The target is the four helix bundle protein from a Chloroflexota bacterium, and the sequence shown may be only one domain of it. The binder is a nanobody. Residues in both are numbered sequentially along the chain, not by an antibody scheme.

Target sequence: MSDYRNLKVWYQTLDFVARVYEITSEFPAREQYGLTSQIRRAATSIALNIAEGATSGYNSEYARFLRIAIRSANEVSAGFEIAKRLKFCSSEDAQSQINAADHIAAMLQALIKSLGKVSENQELYDATSFPQEHLEIIDE
Starting nanobody sequence: EVKLVESGGGLVQPGGSLRLSCAASGSNSRMSFMGWYRQTPGKQRDLVADIHYEGNTRYGDSVKGRFTISRDNTKNTVYLQMNSLKPEDTAVYYCYGINFDLKEYWGQGTQVTVSS

Structure prediction before any mutation:
């Protein structure tokens, strides 16, 4: 079982969550319990599910939590598409967070794939950003 | 636009040392991760080392114990101290950075050659 604190995606997710909180602070105050809250909860759920999956003890549970994290990343992406249409933040800020959420989802998909293989390989968007030693090949 | 400017490559004898530097400049040049990958002809780029803004480091297995990465956040600059260099370390070393919006940047590369 790998320590998730050795995963690059962990730190990128933490940076993403912090940035989401920063950008959503620009949303109208009336959205405090609306879209602001919904996006922030989805963003934090990404990190929490990575951590919970990594400590679950076996790869099938790890993958299950990672799929939940991916759904949460997609929720953040959709939330910023809504924010963009409603002009709650600049189009540039919204698009940057849509792109970042999609990037995190892609990294998590690659992590899930590595949990199911019997040998190691690499290459995606941030292709070699997953540390291969942290993703140790599980002979099952 | 962000630019990564590398320096410090060159020719060195086995057992020698080199220090690479890479500075990020331009608007929004504050980097979450900075570091280096290296590439030999016909092979994929391999992680050498990177370092997060908060100080967490990662090293490729073949360089652990010989290379040390550090950064100066006030100068947006990352440093790689390469000690006990071997012919196998010969490669083009690319500076790498990712900002806090997870956008990636790459330098032009600097040649490091370890040969007697």
């Amino acid at each position: 079982m790998s320590d998730y604190r050795n995963l690059k995606v962990w730190y990128q997710t933490l940076d993403f969550v912090a940035r989401v909180y920063e950008i959503t602070s620009e949303f109208p105050a009336r959205e405090q319990y609306g879209l602001t809250s919904q996006i922030r909860r989805a963003a934090t759920s990404i990190a929490l599910n990575i951590a919970e999956g990594a400590t679950s003890g076996y790869n099938s549970e790890y993958a299950r939590f990672l799929r939940i994290a991916i759904r949460s990343a997609n929720e953040v992406s959709a939330g910023f598409e809504i924010a963009k249409r409603l002009k709650f933040c600049s189009s540039e800020d919204a698009q940057s967070q849509i792109n970042a959420a999609d990037h995190i989802a892609a990294m998590l998909q690659a992590l899930i794939k590595s949990l199911g293989k019997v040998s190691e390989n690499q290459e995606l968007y941030d292709a070699t950003s997953f540390p291969q030693e942290h993703l140790e090949i599980i002979d099952e | 636009e962000v630019k990564l400017v590398e320096s410090g490559g060159g020719l060195v004898q086995p057992g020698g040392s080199l220090r690479l530097s890479c500075a990020a400049s331009g608007s929004n040049s504050r980097m979450s991760f900075m570091g280096w990958y290296r590439q030999t002809p016909g092979k994929q780029r391999d992680l050498v080392a990177d370092i997060h803004y908060e100080g967490n480091t990662r090293y490729g297995d073949s360089v652990k114990g010989r290379f040390t990465i550090s950064r100066d956040n006030t100068k947006n600059t990352v440093y790689l101290q390469m000690n006990s260099l071997k012919p196998e370390d010969t490669a083009v070393y690319y500076c790498y950075g990712i900002n806090f919006d997870l956008k990636e940047y790459w330098g032009q590369g600097t040649q490091v050659t370890v040969s007697s």

Every structure and every verdict on binding described here was computed, and none has been checked by experiment.

The first variant carried Ile98Glu, a substitution in the binder's CDR3. So, the Ile98Glu variant versus the starting design: the variant was predicted to bind tighter, by a plain margin. Ile98 had only grazed the target's Gln12. Glu98 formed a salt bridge with the target's Lys8, and it hydrogen-bonded to and packed against Gln12. The pose shifted, and the binder's Ser32 lost its hydrogen bond to the target's Asp15. The likely reason for the gain is charge: an acid suits a spot beside a lysine better than a greasy side chain does. This variant became the running best.

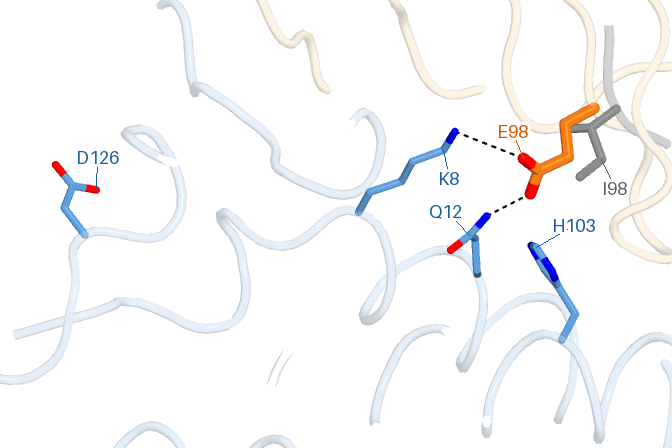
Close-up of Ile98Glu, with the old side chain in gray, the new one in orange and the target's Lys8, Gln12, His103 and Asp126 in blue. Each close-up shows one of several predicted models, with close polar atoms joined by dashes; the discussion ignores those that don't recur across predictions.

The next variant added Tyr53Arg, in CDR2. Carrying Tyr53Arg, the binder was probably a stronger binder than the running best, again by a plain margin in the prediction. Neither Tyr53 nor Arg53 held a steady contact with the target, so the substitution's own contacts do not explain the result. What changed lay elsewhere. As the pose shifted, the binder's Arg30 gained a salt bridge with the target's Glu22, and Ser32 regained its hydrogen bond to Asp15. Against that, Glu98 lost its salt bridge with Lys8, though it kept its hold on Gln12. The new contacts may have outweighed the lost ones, but that is a tentative reading. Arg53 was carried forward.

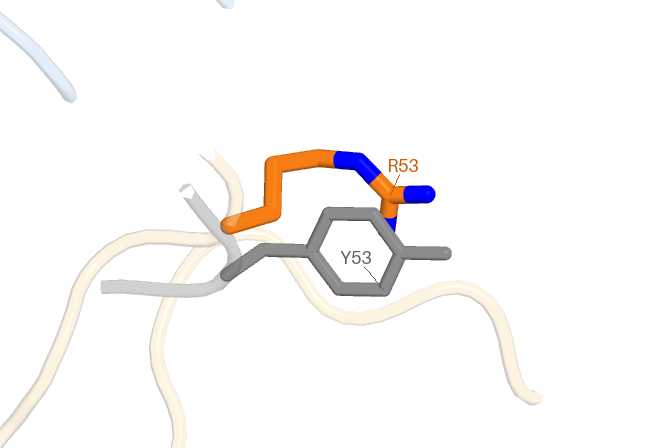
Close-up of Tyr53Arg, where no target residue is close enough to be drawn.

Phe33Ile came next, in CDR1. Following Phe33Ile, this binder was predicted to bind the target far more weakly. Phe33 had packed against the target's Lys8, Tyr11 and Gln12, whereas Ile33 kept only Lys8. The salt bridge between the binder's Arg30 and the target's Glu22 went too, although Glu98 recovered its salt bridge with Lys8. A plausible reason is that isoleucine, smaller and not aromatic, could not cover the surface that phenylalanine had covered. Phe33 stayed in the running best.

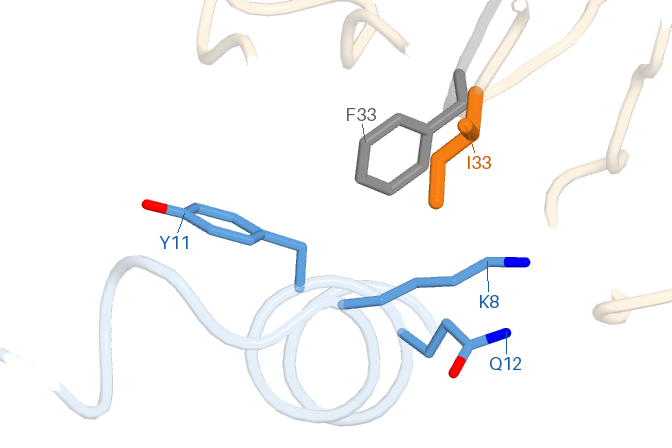
Close-up of Phe33Ile, with the target's Lys8, Tyr11 and Gln12.

Arg58Gly was a substitution in CDR2. In the Arg58Gly variant, the binder's hold on the target was predicted to be weaker, plainly though not drastically. Arg58 had sat close to the target's Lys8, an unfavorable pairing of like charges, and Gly58 made no steady contact at all. Relieving that repulsion might have been expected to help. However, the pose shifted, and the binder lost both Arg30's salt bridge with Glu22 and Ser32's hydrogen bond to Asp15. Those losses probably account for the result better than anything at position 58 itself. The running best kept Arg58.

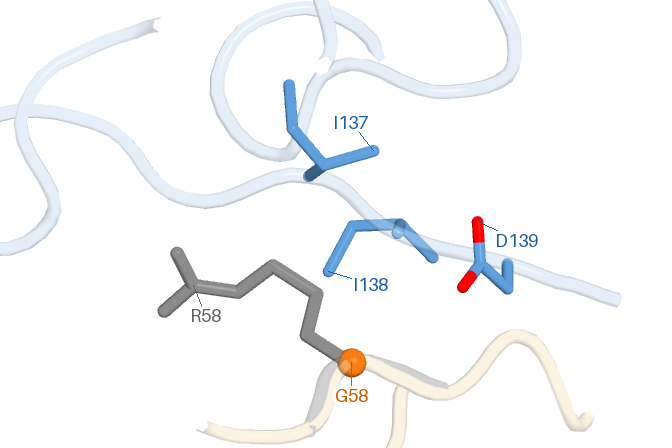
Close-up of Arg58Gly, with the target's Ile137, Ile138 and Asp139 and the old binder laid onto the new pose.

Asp50Ser, also in CDR2, followed. Were the binder to take on Asp50Ser, the expected result would be essentially no change in binding. Asp50 had made a salt bridge with the target's Lys8, and Ser50 touched nothing steadily. In the same model, though, the binder's Glu98 formed a salt bridge with Lys8. One acid may thus have stood in for the other, which would explain why the loss cost so little. With nothing gained, Asp50 was retained.

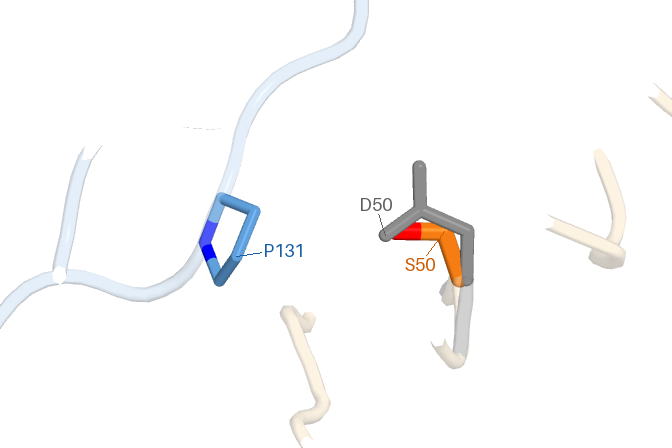
Close-up of Asp50Ser, with the target's Pro131 and the old binder laid onto the new pose.

In CDR3, the next variant carried Asp101Trp. All told, the Asp101Trp variant was predicted to bind the target much more weakly. Asp101 had formed a salt bridge with the target's Arg19, hydrogen-bonded to Gln97 and packed against Ser96. Trp101 still packed against Arg19 and Ser96, but the salt bridge and the hydrogen bond were gone, as were Arg30's salt bridge with Glu22 and Ser32's contacts with Asp15. The inference is that a large aromatic ring could not replace a negative charge facing an arginine. Asp101 remained in the running best.

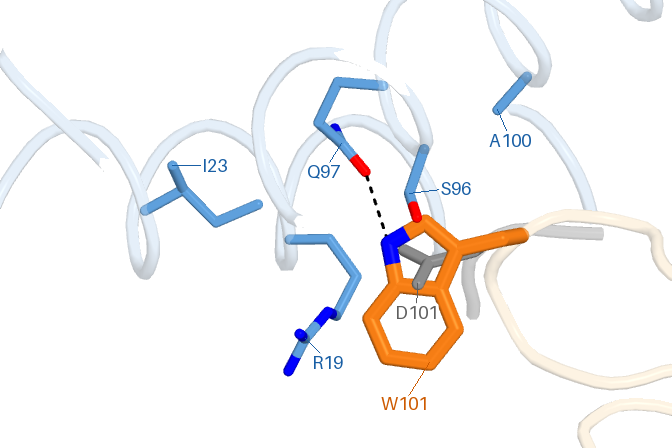
Close-up of Asp101Trp, with the target's Arg19, Ile23, Ser96, Gln97 and Ala100.

Another variant combined Ser32Ile in CDR1, Arg58Glu in CDR2 and Leu102Ser in CDR3. So, this triple variant versus the running best: the variant was predicted to bind far weaker. In the running best, Ser32 hydrogen-bonded to the target's Asp15, Arg58 lay near Lys8, and Leu102 packed against Gln12, His103 and Ile104. The model could not place the altered binder reliably, so its new contacts cannot be read. Replacing a greasy leucine with a small polar serine may have contributed, but the substitutions were made together and the blame cannot be divided. None was kept.

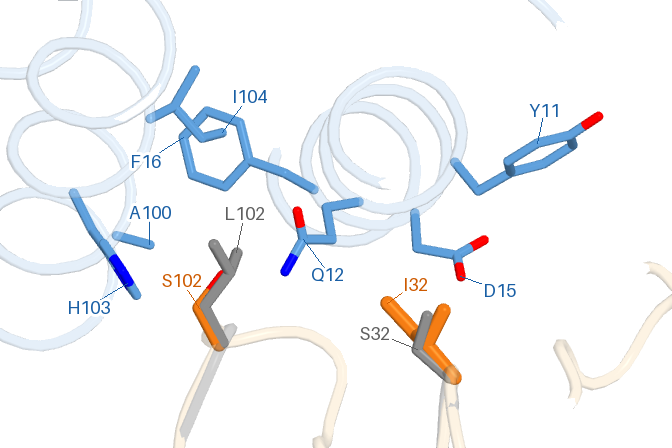
Close-up of Leu102Ser and Ser32Ile, with the target's Tyr11, Gln12, Asp15, Phe16, Ala100, His103 and Ile104 and the variant laid onto the earlier design's pose.

Arg53Tyr and Glu54Lys in CDR2 were then joined with Glu98Asp in CDR3. Carrying these three, the binder was probably a much weaker binder than the running best, according to the prediction. Tyr53 only brushed the target's Asp15, and position 54 made no steady contact before or after. Asp98 formed a salt bridge with Lys8 and kept the hydrogen bond to Gln12, but no longer packed against Gln12. Elsewhere, Arg30 lost its salt bridge with Glu22, and Phe100 its packing against Arg19. Asp98 kept the charge, so the cause may lie in those other losses, and no single substitution can be held responsible. The running best was unchanged.

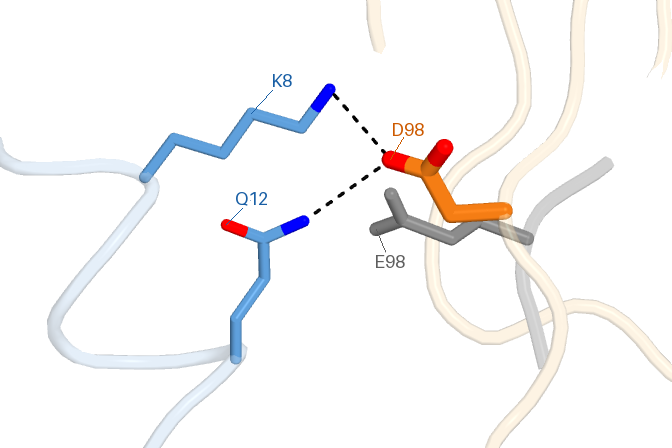
Close-up of Glu98Asp, with the target's Lys8 and Gln12.

The following variant carried Arg58Gln in CDR2 with Tyr96Lys and Asp101Leu in CDR3. Following these substitutions, this binder was predicted to bind the target far more weakly. Before the change, Arg58 and the binder's Tyr96 both lay near the target's Lys8, while Asp101 held Arg19 and Gln97. Here too the model gave no dependable placement, so the new contacts are unknown. Losing the acid at 101 is a reasonable suspect, since leucine cannot pair with Arg19, and Tyr96Lys also brought a positive charge toward Lys8. The variant does not separate these effects, and it was set aside.

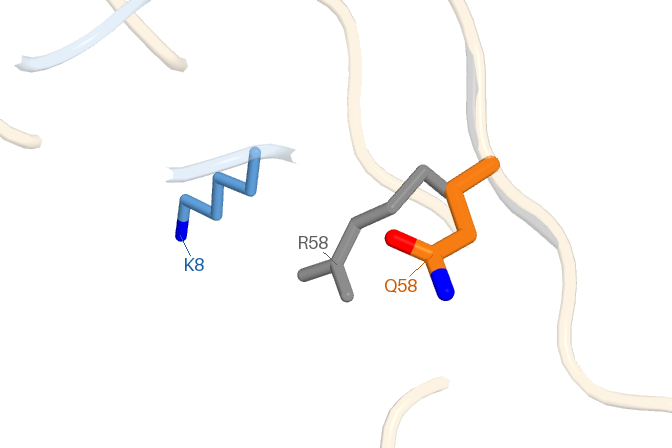
Close-up of Arg58Gln, with the target's Lys8 and the variant laid onto the earlier design's pose.

Glu98Tyr returned to CDR3 as a single substitution. In the Glu98Tyr variant, the binder's hold on the target was predicted to be far weaker. Glu98 had hydrogen-bonded to and packed against the target's Gln12. Tyr98 packed against Lys8 and His103 instead, and the pose moved. Arg30's salt bridge with Glu22 was lost along the way. Tyrosine brought bulk but no negative charge, which probably suited the surroundings of Lys8 and Gln12 less well. Glu98 was kept.

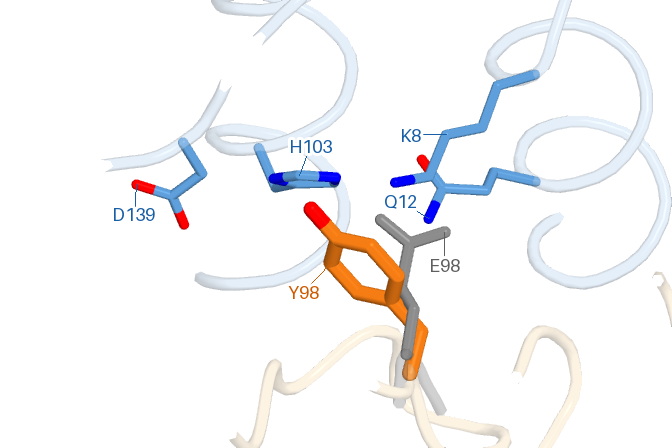
Close-up of Glu98Tyr, with the target's Lys8, Gln12, His103 and Asp139 and the old binder laid onto the new pose.

Asn56Val was a CDR2 substitution. Were the binder to take on Asn56Val, the predicted result would be about the same binding. Asn56 had packed against the target's Tyr11, and Val56 did likewise, with no other contact noticeably altered. Packing against a tyrosine apparently did not depend on the polar group of asparagine. The running best kept Asn56.

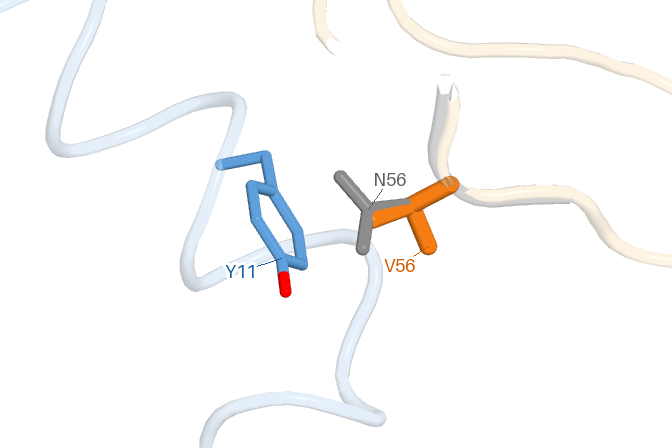
Close-up of Asn56Val, with the target's Tyr11 and the old binder laid onto the new pose.

A further variant brought together Asn56Pro and Tyr59Ser in CDR2 and Phe100Trp in CDR3. All told, this variant was predicted to bind the target more strongly, by a plain margin. Pro56 packed against the target's Ile138 as well as Tyr11. Ser59, where Tyr59 had made no steady contact, hydrogen-bonded to Asp139, partly through its backbone. Trp100 kept its packing against Asp15 and exchanged Arg19 for Ala18. The binder's Arg53 now formed a salt bridge with Asp15, and Glu98 one with Lys8. These added contacts fit the gain, but the substitutions arrived together and cannot be credited singly. All three entered the running best.

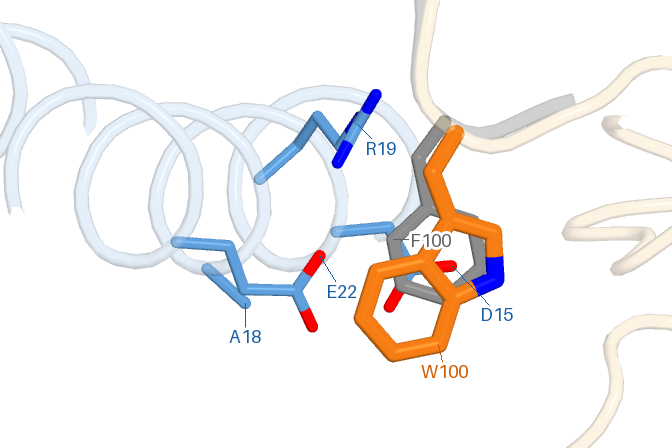
Close-up of Phe100Trp, with the target's Asp15, Ala18, Arg19 and Glu22 and the old binder laid onto the new pose.

On this new background came Arg58Ala, in CDR2. So, the Arg58Ala variant versus the running best: they were predicted to bind about the same. Arg58 had packed against the target's Lys8, Glu136, Ile137 and Ile138, and Ala58 kept only Glu136. Glu98 also lost its salt bridge with Lys8. One possible offset is that removing the arginine relieved its repulsion with Lys8, although the contacts alone do not settle the matter. Arg58 stayed.

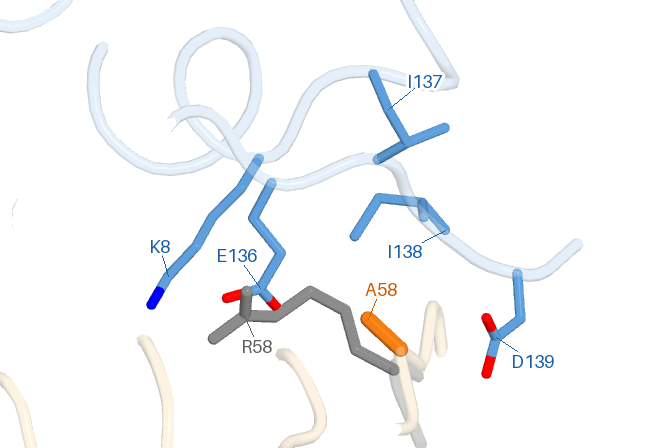
Close-up of Arg58Ala, with the target's Lys8, Glu136, Ile137, Ile138 and Asp139.

Ser59Gln, also in CDR2, was next. Carrying Ser59Gln, the binder was probably little different a binder from the running best. Ser59 had hydrogen-bonded to the target's Asp139, while Gln59 made no steady contact, and Glu98's salt bridge with Lys8 disappeared as well. The contacts would suggest a loss that the prediction did not show. Perhaps the bonds to Asp139, in a loop near the end of the target chain, contributed little. Ser59 was retained.

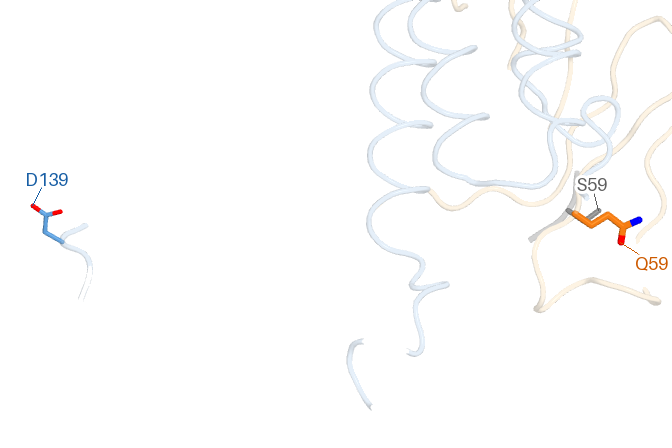
Close-up of Ser59Gln, with the target's Asp139.

Another variant carried Arg58Asn in CDR2 with Trp100Ile and Leu102Ser in CDR3. Following these substitutions, this binder was predicted to bind the target far more weakly. Asn58 held nothing steadily. Ile100 packed against the target's Arg19 instead of Asp15 and Ala18, and Ser102 merely skimmed Gln12 and His103 where Leu102 had packed against Gln12, Ala100 and Ile104. The binder's Ser32 and Arg53 also lost their packing against Asp15. The shrinking of two large nonpolar side chains is the likeliest cause, though the variant cannot say which mattered more. The running best stood.

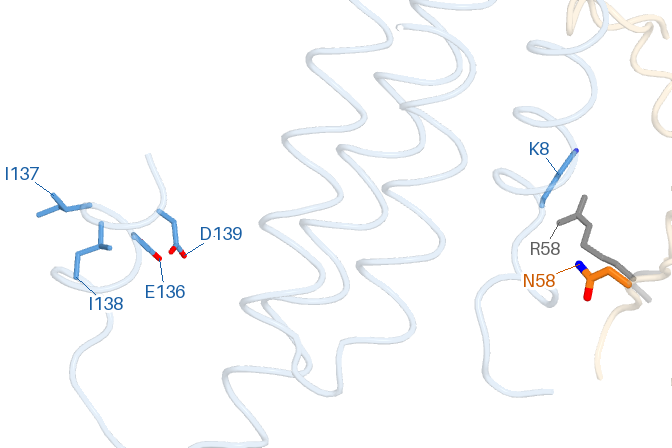
Close-up of Arg58Asn, with the target's Lys8, Glu136, Ile137, Ile138 and Asp139.

Asp50Gln then revisited CDR2. In the Asp50Gln variant, the binder's hold on the target was predicted to be more or less unchanged. Asp50's salt bridge with the target's Lys8 gave way to a hydrogen bond and packing from Gln50, and the binder's Thr57 gained a hydrogen bond to Asp139. A polar side chain that still reached Lys8 probably made up for the missing charge. Asp50 was kept.

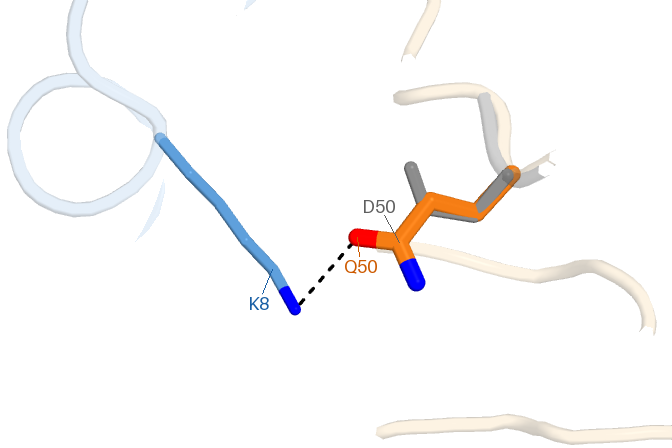
Close-up of Asp50Gln, with the target's Lys8.

The overall best was therefore the variant that introduced Pro56, Ser59 and Trp100 on top of Glu98 and Arg53. It was predicted to bind far better than the starting design, with a confidently modelled interface.

Final nanobody sequence: EVKLVESGGGLVQPGGSLRLSCAASGSNSRMSFMGWYRQTPGKQRDLVADIHREGPTRSGDSVKGRFTISRDNTKNTVYLQMNSLKPEDTAVYYCYGENWDLKEYWGQGTQVTVSS

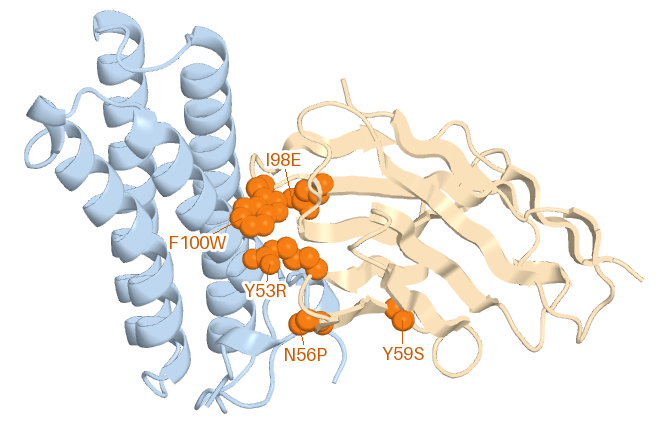
The whole final complex, with the target in pale blue, the binder in pale orange and the side chains that differ from the start as orange spheres.

What the predictions favor for this target is a binder that matches its charges and fills its nonpolar patches. Position 101 wants an acid for the target's Arg19 and Gln97; tryptophan there was costly in the models, and leucine appeared only in a poor combination. Position 98 wants glutamate, facing Lys8 and Gln12, rather than isoleucine or tyrosine; aspartate was never tested alone. Position 33 wants phenylalanine against Lys8, Tyr11 and Gln12, since isoleucine fell well short. Position 102 probably wants a bulky nonpolar side chain such as leucine, although serine was tried only alongside other changes. A large aromatic at 100 looks suitable with similar doubt, and arginine at 53 was favored over tyrosine, with Asp15 in reach.

Other CDR2 positions were more forgiving. Position 50 accepted serine or glutamine, 56 accepted valine, and 59 accepted glutamine, all with little predicted change. Position 58 tolerated alanine in the later background, although glycine had been worse in the earlier one. The things to avoid are removing the acids at 98 and 101, trimming the aromatic at 33, and disturbing the pose so that Arg30 loses the target's Glu22, a loss that accompanied several of the weaker predictions.